# A nanobody against quinolinate synthase A

An arginine stands out in this binding site, a charged residue in an otherwise hydrophobic stretch of loop. The target is quinolinate synthase A (nadA) from Deinococcus, possibly a single domain of it.

Target sequence: MAQTTQRPSRFIPGEVRAVQGDQTQTVPCVRLADLPGAALHRMLDHAGWALTHERSGLAIRALLPTERVGRRLMRRLAGHNFDREQAEIIRDEQLTADVLGHASQLTGEQLYAHNPDGTWTLTF

Starting nanobody: EVQLLESGGGEVQPGGSLRLSCAASGFTISGEYMSWYRQAPGKQREWVSTIGSSGRTFYAESVKGRFTISRDNAKNTLYLQMSSLRAEDTAVYYCAKTGGLFTSDPRDYRDYWGQGTLVTVKP

Computed backbone of the complex, before any changes:
Amino acid sequence: MAQTTQRPSRFIPGEVRAVQGDQTQTVPCVRLADLPGAALHRMLDHAGWALTHERSGLAIRALLPTERVGRRLMRRLAGHNFDREQAEIIRDEQLTADVLGHASQLTGEQLYAHNPDGTWTLTF
Amino acid sequence: EVQLLESGGGEVQPGGSLRLSCAASGFTISGEYMSWYRQAPGKQREWVSTIGSSGRTFYAESVKGRFTISRDNAKNTLYLQMSSLRAEDTAVYYCAKTGGLFTSDPRDYRDYWGQGTLVTVKP
Repeated sequence: MAQTTQRPSRFIPGEVRAVQGDQTQTVPCVRLADLPGAALHRMLDHAGWALTHERSGLAIRALLPTERVGRRLMRRLAGHNFDREQAEIIRDEQLTADVLGHASQLTGEQLYAHNPDGTWTLTF
Repeated sequence: EVQLLESGGGEVQPGGSLRLSCAASGFTISGEYMSWYRQAPGKQREWVSTIGSSGRTFYAESVKGRFTISRDNAKNTLYLQMSSLRAEDTAVYYCAKTGGLFTSDPRDYRDYWGQGTLVTVKP
């Protein structure tokens, strides 16, 4: 059973409802077809970008430093299904580990400055 | 205040073993996703291993079978047991508490990192 190499999914413009802090807004976003239920958008009241769970409006990951980093995260997560209830997603520990591992790897150096005392400070 | 303090780094021979510790304060690690990352000179930070809230463990392909992540909830401490060490494992190793999933609270978006502990595998 042979499969042809497929082109990467295209990013699709749209709008998503986002809940951040006390704010709820519908904002422009991008989606991937092979990452259903998640959408990438600018954060509402912080610099940076968030990948948001569409059903709940809550961030899967926030503080992504650029759209490019957010799009890379989406591609690394492609194939996961976020079009499920939050409780079901939380119980999917492989998905959770993938989100956290990829997001922190993609953002670590660019988001946090290493201080002389060995601590880390968020830079944006 | 969340704090993470790594220890246990040092120099080892190829094929050797080393156990890293990460003492956590300001939160309880048992309900969290806790991770190890590493950064070699001139390279980007690389994910190494994660232990999830249920205790399930996950590893980068490069370390599977050689490294073991664990935690001691009574001591609020995360561990990384490293075995069969190779030159390419030389790096500063960081303990991390990752930011929360499915939160609207901006204070919960942040990752927290320790200072790092250096592991050097001798030639």

Numbering is sequential along each chain, not by an antibody scheme. The arginine, target Arg61, starts out in a salt bridge with Asp111 of the binder's CDR3. All structures and outcomes here are computed predictions, untested by experiment.

## CDR3 beside target Gly21

Trial 1 makes three CDR3 mutations: T103S, S104R and R107E. Binder Thr103 grazes the target loop, Ser104 contacts target Val19, Gln20 and Gly21, and binder Arg107 has no steady partner. Computed binding goes up sharply, and all three mutations carry forward. The new Arg104 adds a side-chain hydrogen bond to target Gly21's backbone, while the backbones of binder Gly99 and Gly100 bond to target Arg61. These bonds may help, but no mutation is tested alone.

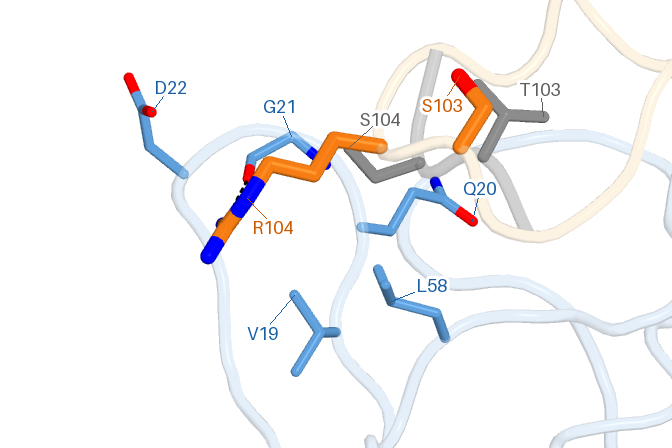
S104R and T103S near target Val19, Gly21 and Leu58, with old side chains gray, new ones orange and target residues blue. Dashes in these pictures mark polar contacts in a single prediction; a bond that most other predictions lack is treated as absent in the text.

Trial 2 pairs R56Y in CDR2 with R104L, replacing arginines that bond to target Glu93 and Gly21. It ranks far lower than the best design so far. Both replacements still touch the target, but the salt bridge and side-chain hydrogen bond are gone, suggesting that packing is a poor substitute here.

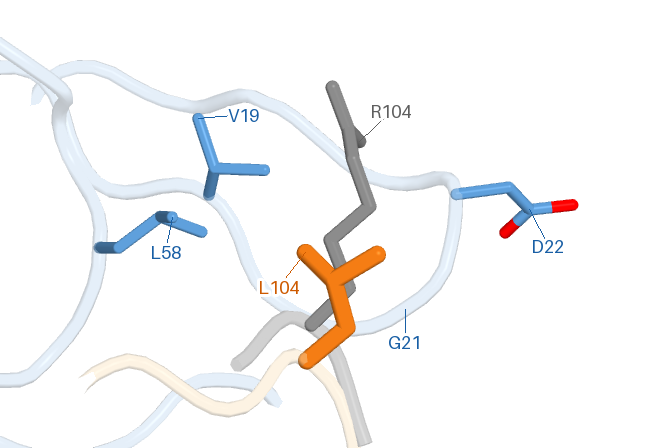
R104L near target Val19, Gly21 and Leu58.

## The loop around target Arg61

Trial 3 combines Y109L, R110T and D111F in CDR3. Binder Tyr109 lies along the target loop and hydrogen-bonds to its Ala59 backbone, binder Arg110 touches target Leu63, and Asp111 bonds to target Arg61 and Ser104. Predicted affinity is much lower. The pose shifts, and the hydrophobic replacements lose the salt bridge and both side-chain hydrogen bonds, a likely cause.

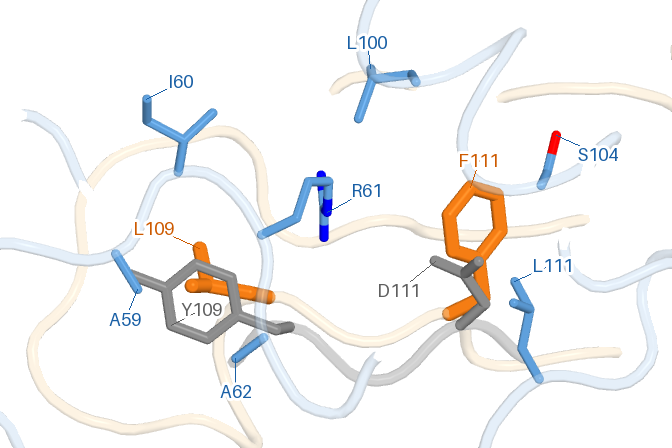
Y109L and D111F near target Ala59, Arg61 and Ser104.

In trial 4, R104Y, Y109F and R110Y replace side chains contacting target Gly21, Ala59 and Leu63, respectively. Computed binding goes down steeply. Binder Phe109 keeps its packing but lacks a hydrogen-bonding hydroxyl, Tyr104 no longer bonds to target Gly21, and binder Tyr110 finds no steady partner. Any of these could contribute.

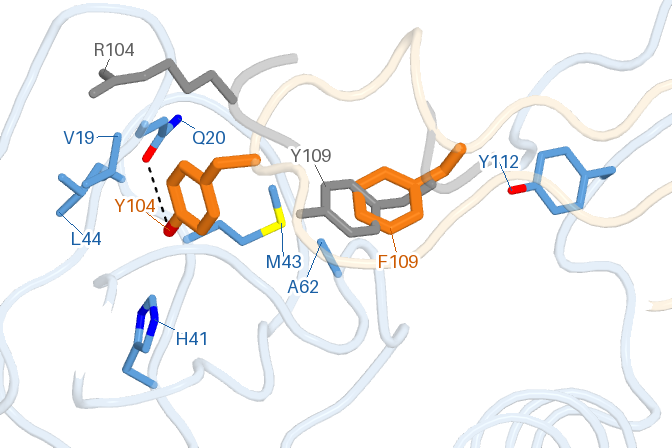
Y109F and R104Y near target Val19, Gln20 and Ala62.

## The target's Ile60 pocket and neighbouring helix

Trial 5 introduces Y33R, F102L and S103Y. Tyr33 in CDR1 rests on target Thr96 and Leu100, and binder Ser103 skims the loop. Phe102 in CDR3 sits in a pocket of target His53, Leu58, Ile60, Gln86, Ile89 and Ile90. The set is expected to reduce affinity greatly. Binder Leu102 reaches the same pocket residues, Tyr103 packs along the loop, and Arg33 pairs with target Glu93. However, the pose shifts and framework Tyr37 loses its helix contacts, perhaps outweighing the additions.

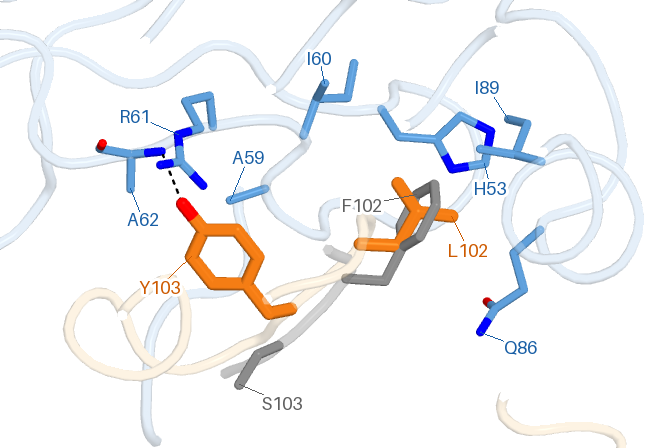
F102L and S103Y near target His53, Ile60 and Ala62.

Trial 6 makes F58Y and G100R. Phe58 in CDR2 covers target Glu93, Gln94 and Ala97, while binder Gly100 bonds to target Arg61. The design ranks lower. The tyrosine meets target Thr96 instead, and the new arginine makes little contact, possibly because of its bulk or the like charge of target Arg61.

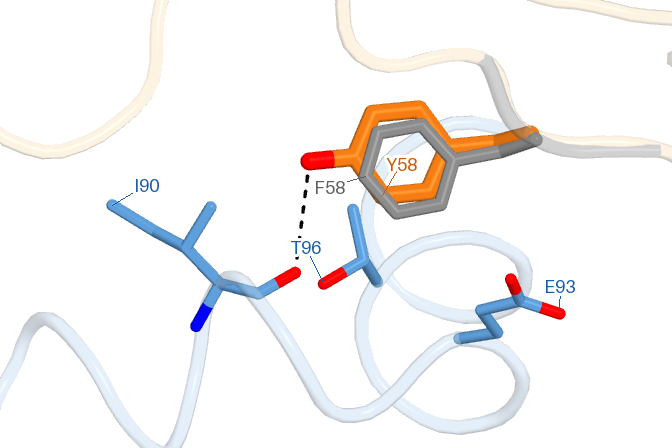
F58Y near target Ile90, Glu93 and Thr96, with the old binder laid onto the new pose.

Trial 7, F102Y with Y109I, changes both the ring in the pocket and the ring along the target loop. Predicted affinity is far lower. No reliable bound arrangement emerges, so contacts cannot explain the result.

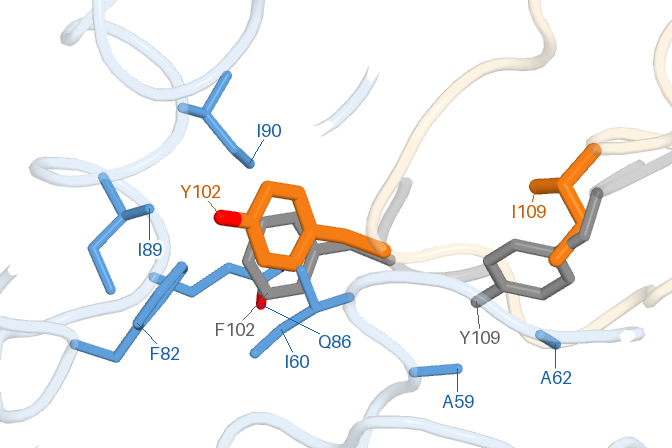
F102Y and Y109I with target Ala59, Ile60 and Ile89.

In trial 8, F102I and R104H replace the pocket phenylalanine and the arginine bonded to target Gly21. Computed binding goes down substantially. Binder Ile102 misses target Ile90, and His104 trades the bonds to target Gly21 for contact with target Leu58. Both side chains may be too short for their sites.

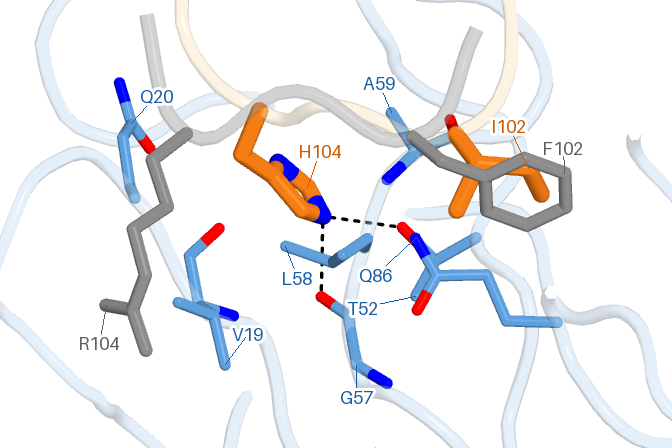
F102I and R104H near target Val19, Leu58 and Gln86.

## CDR3 across the target loop, with CDR1 and CDR2 alongside

Trial 9 brings S54G, G100S and D111Y. Ser54 in CDR2 hydrogen-bonds to target Glu93, while binder Gly100 and Asp111 engage target Arg61. This variant ranks much lower. Binder Gly54 and Ser100 bond to the same partners through their backbones, and Tyr111 bonds to target Leu100's backbone. The missing salt bridge is a plausible cost, as in trial 3.

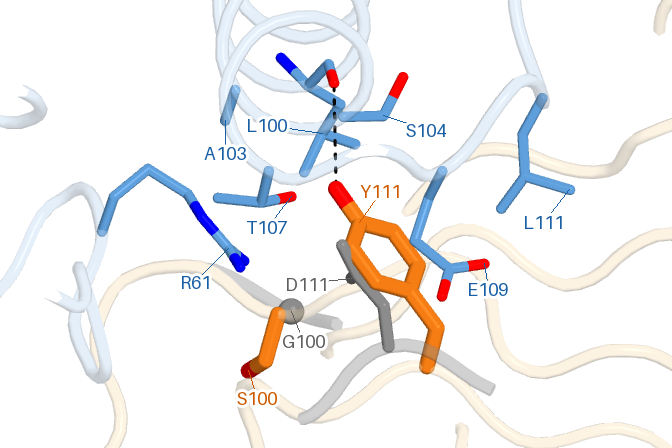
D111Y and G100S near target Arg61, Leu100 and Ser104.

Trial 10 makes S103F and P106Y. Binder Ser103 has little contact, whereas Pro106 nestles against target Gln20, Met43 and His46. The pair is expected to reduce affinity. Binder Phe103 gains no packing, and Tyr106 leaves target His46 while reaching target Leu44, Ala50 and Ala62. Losing proline's rigidity may unsettle CDR3.

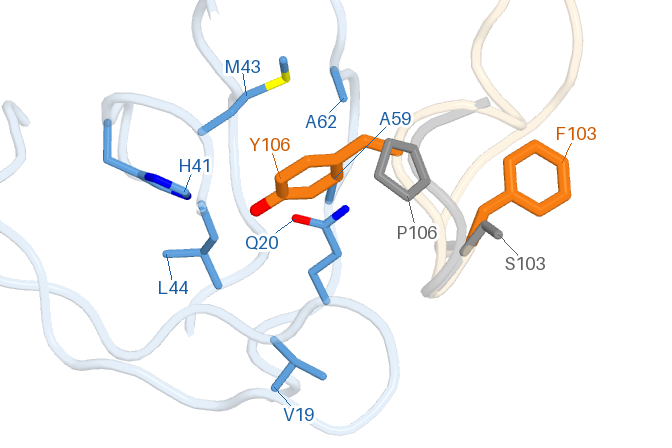
P106Y and S103F near target Gln20, Met43 and Ala59.

Trial 11 applies G99K, R104K and P106T to residues touching target Arg61, Gly21 and Met43, respectively. Predicted affinity is markedly lower. The pose shifts, binder Lys99 only brushes the surface, and Lys104 makes no bond to target Gly21. Positive charge alone apparently does not reproduce arginine's contacts.

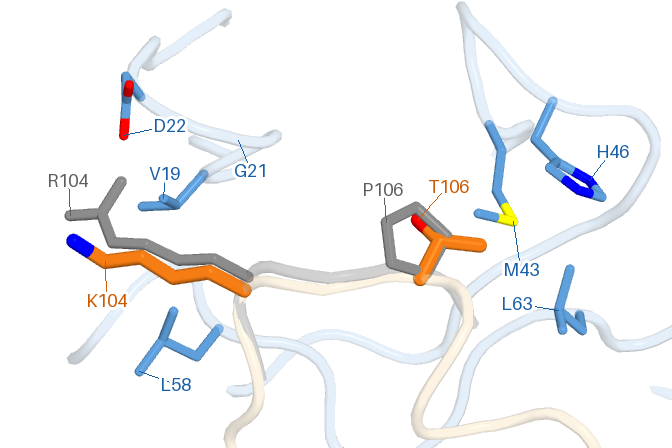
R104K and P106T near target Val19, Gly21 and His46.

Trial 12 combines Y33D, S103L and Y109I, replacing the tyrosines on the target's helix and loop and the serine skimming that loop. Computed binding goes down heavily. The pose is too uncertain to show which contacts are responsible.

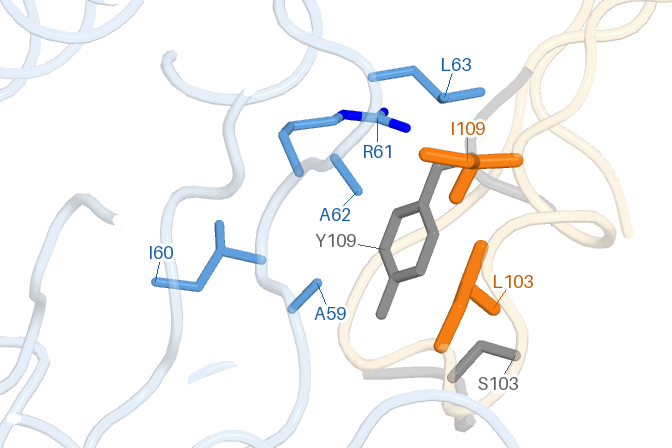
Y109I and S103L with target Ala59, Arg61 and Leu63.

In trial 13, S103Y and R104T alter that same serine and the arginine lying against target Val19 and Gly21. The result ranks lower. Binder Tyr103 adds little, while Thr104 keeps only the backbone bond to target Gly21. The arginine's lost contacts may matter, as may binder Phe102 slipping off target Ile60.

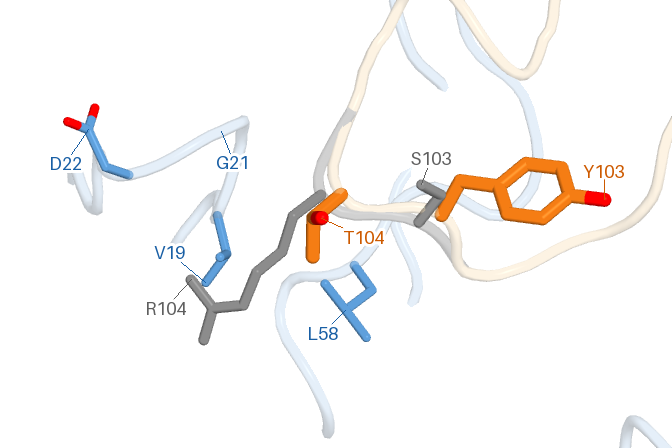
R104T and S103Y near target Val19, Gly21 and Leu58.

Trial 14 introduces L101I, F102D and Y109W. Binder Leu101 touches target Ile60 and Leu100, while binder Phe102 fills the pocket and Tyr109 lines the loop. These mutations are expected to reduce affinity strongly. Binder Ile101 still reaches target Ile60, and Asp102 bonds to target His53, but placing a charge among hydrophobic residues is probably costly. Binder Trp109 also loses the tyrosine's hydrogen bonds.

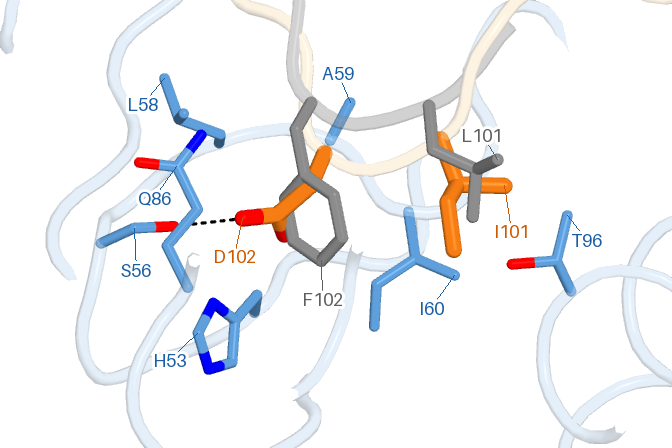
F102D and L101I near target His53, Ile60 and Gln86.

Trial 15 pairs T98H with Y109H. Thr98 in CDR3 scarcely reaches target Leu100 and Ser104, and binder Tyr109 bonds to the loop. Predicted affinity is higher, and both mutations are kept. Binder His98 hydrogen-bonds to target Ser104 and the backbone of target Leu100. Binder His109 preserves the loop packing and bonds to the backbone of target Ala62 instead of Ala59. Together, these compact polar rings seem to outweigh the loss of the bonds from binder Gly99 and Gly100 to target Arg61.

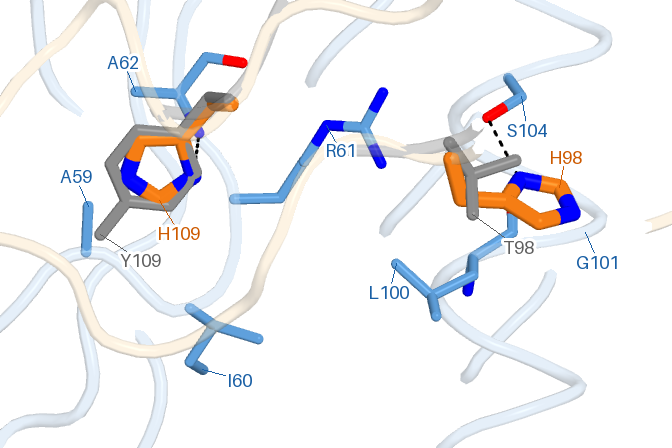
Y109H and T98H near target Ala62, Leu100 and Ser104.

## The whole interface

The best design overall carries T98H, T103S, S104R, R107E and Y109H. It ranks far higher than the start, with a confidently predicted interface.

Final sequence: EVQLLESGGGEVQPGGSLRLSCAASGFTISGEYMSWYRQAPGKQREWVSTIGSSGRTFYAESVKGRFTISRDNAKNTLYLQMSSLRAEDTAVYYCAKHGGLFSRDPEDHRDYWGQGTLVTVKP

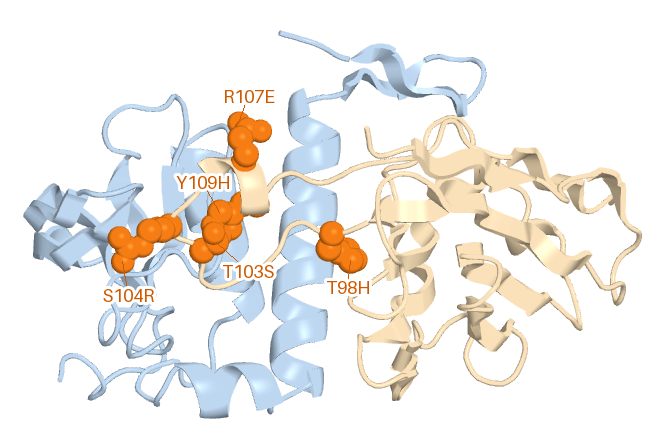
The final complex, with the target pale blue, the binder pale orange and side chains that differ from the start as orange spheres.

Because every trial changes several residues, preferences at single positions remain inferences. In the binder's CDR3, the predictions favor phenylalanine at 102 for the largely hydrophobic pocket, arginine at 104 to reach target Gly21, proline at 106, and aspartate at 111 opposite target Arg61. At binder positions 98 and 109, they favor rings such as histidine that both pack and hydrogen-bond to the target backbone. Along the helix, binder Tyr33, Tyr37 and Phe58 supply aromatic packing, while binder Ser54 and Arg56 meet target Glu93.

The predictions disfavor designs with a charge in the pocket, purely hydrophobic side chains at binder 109 or 111, or bulky residues at binder 99, 100 and 103. Extra packing generally fails to make up for giving away a salt bridge or a side-chain hydrogen bond to the target backbone.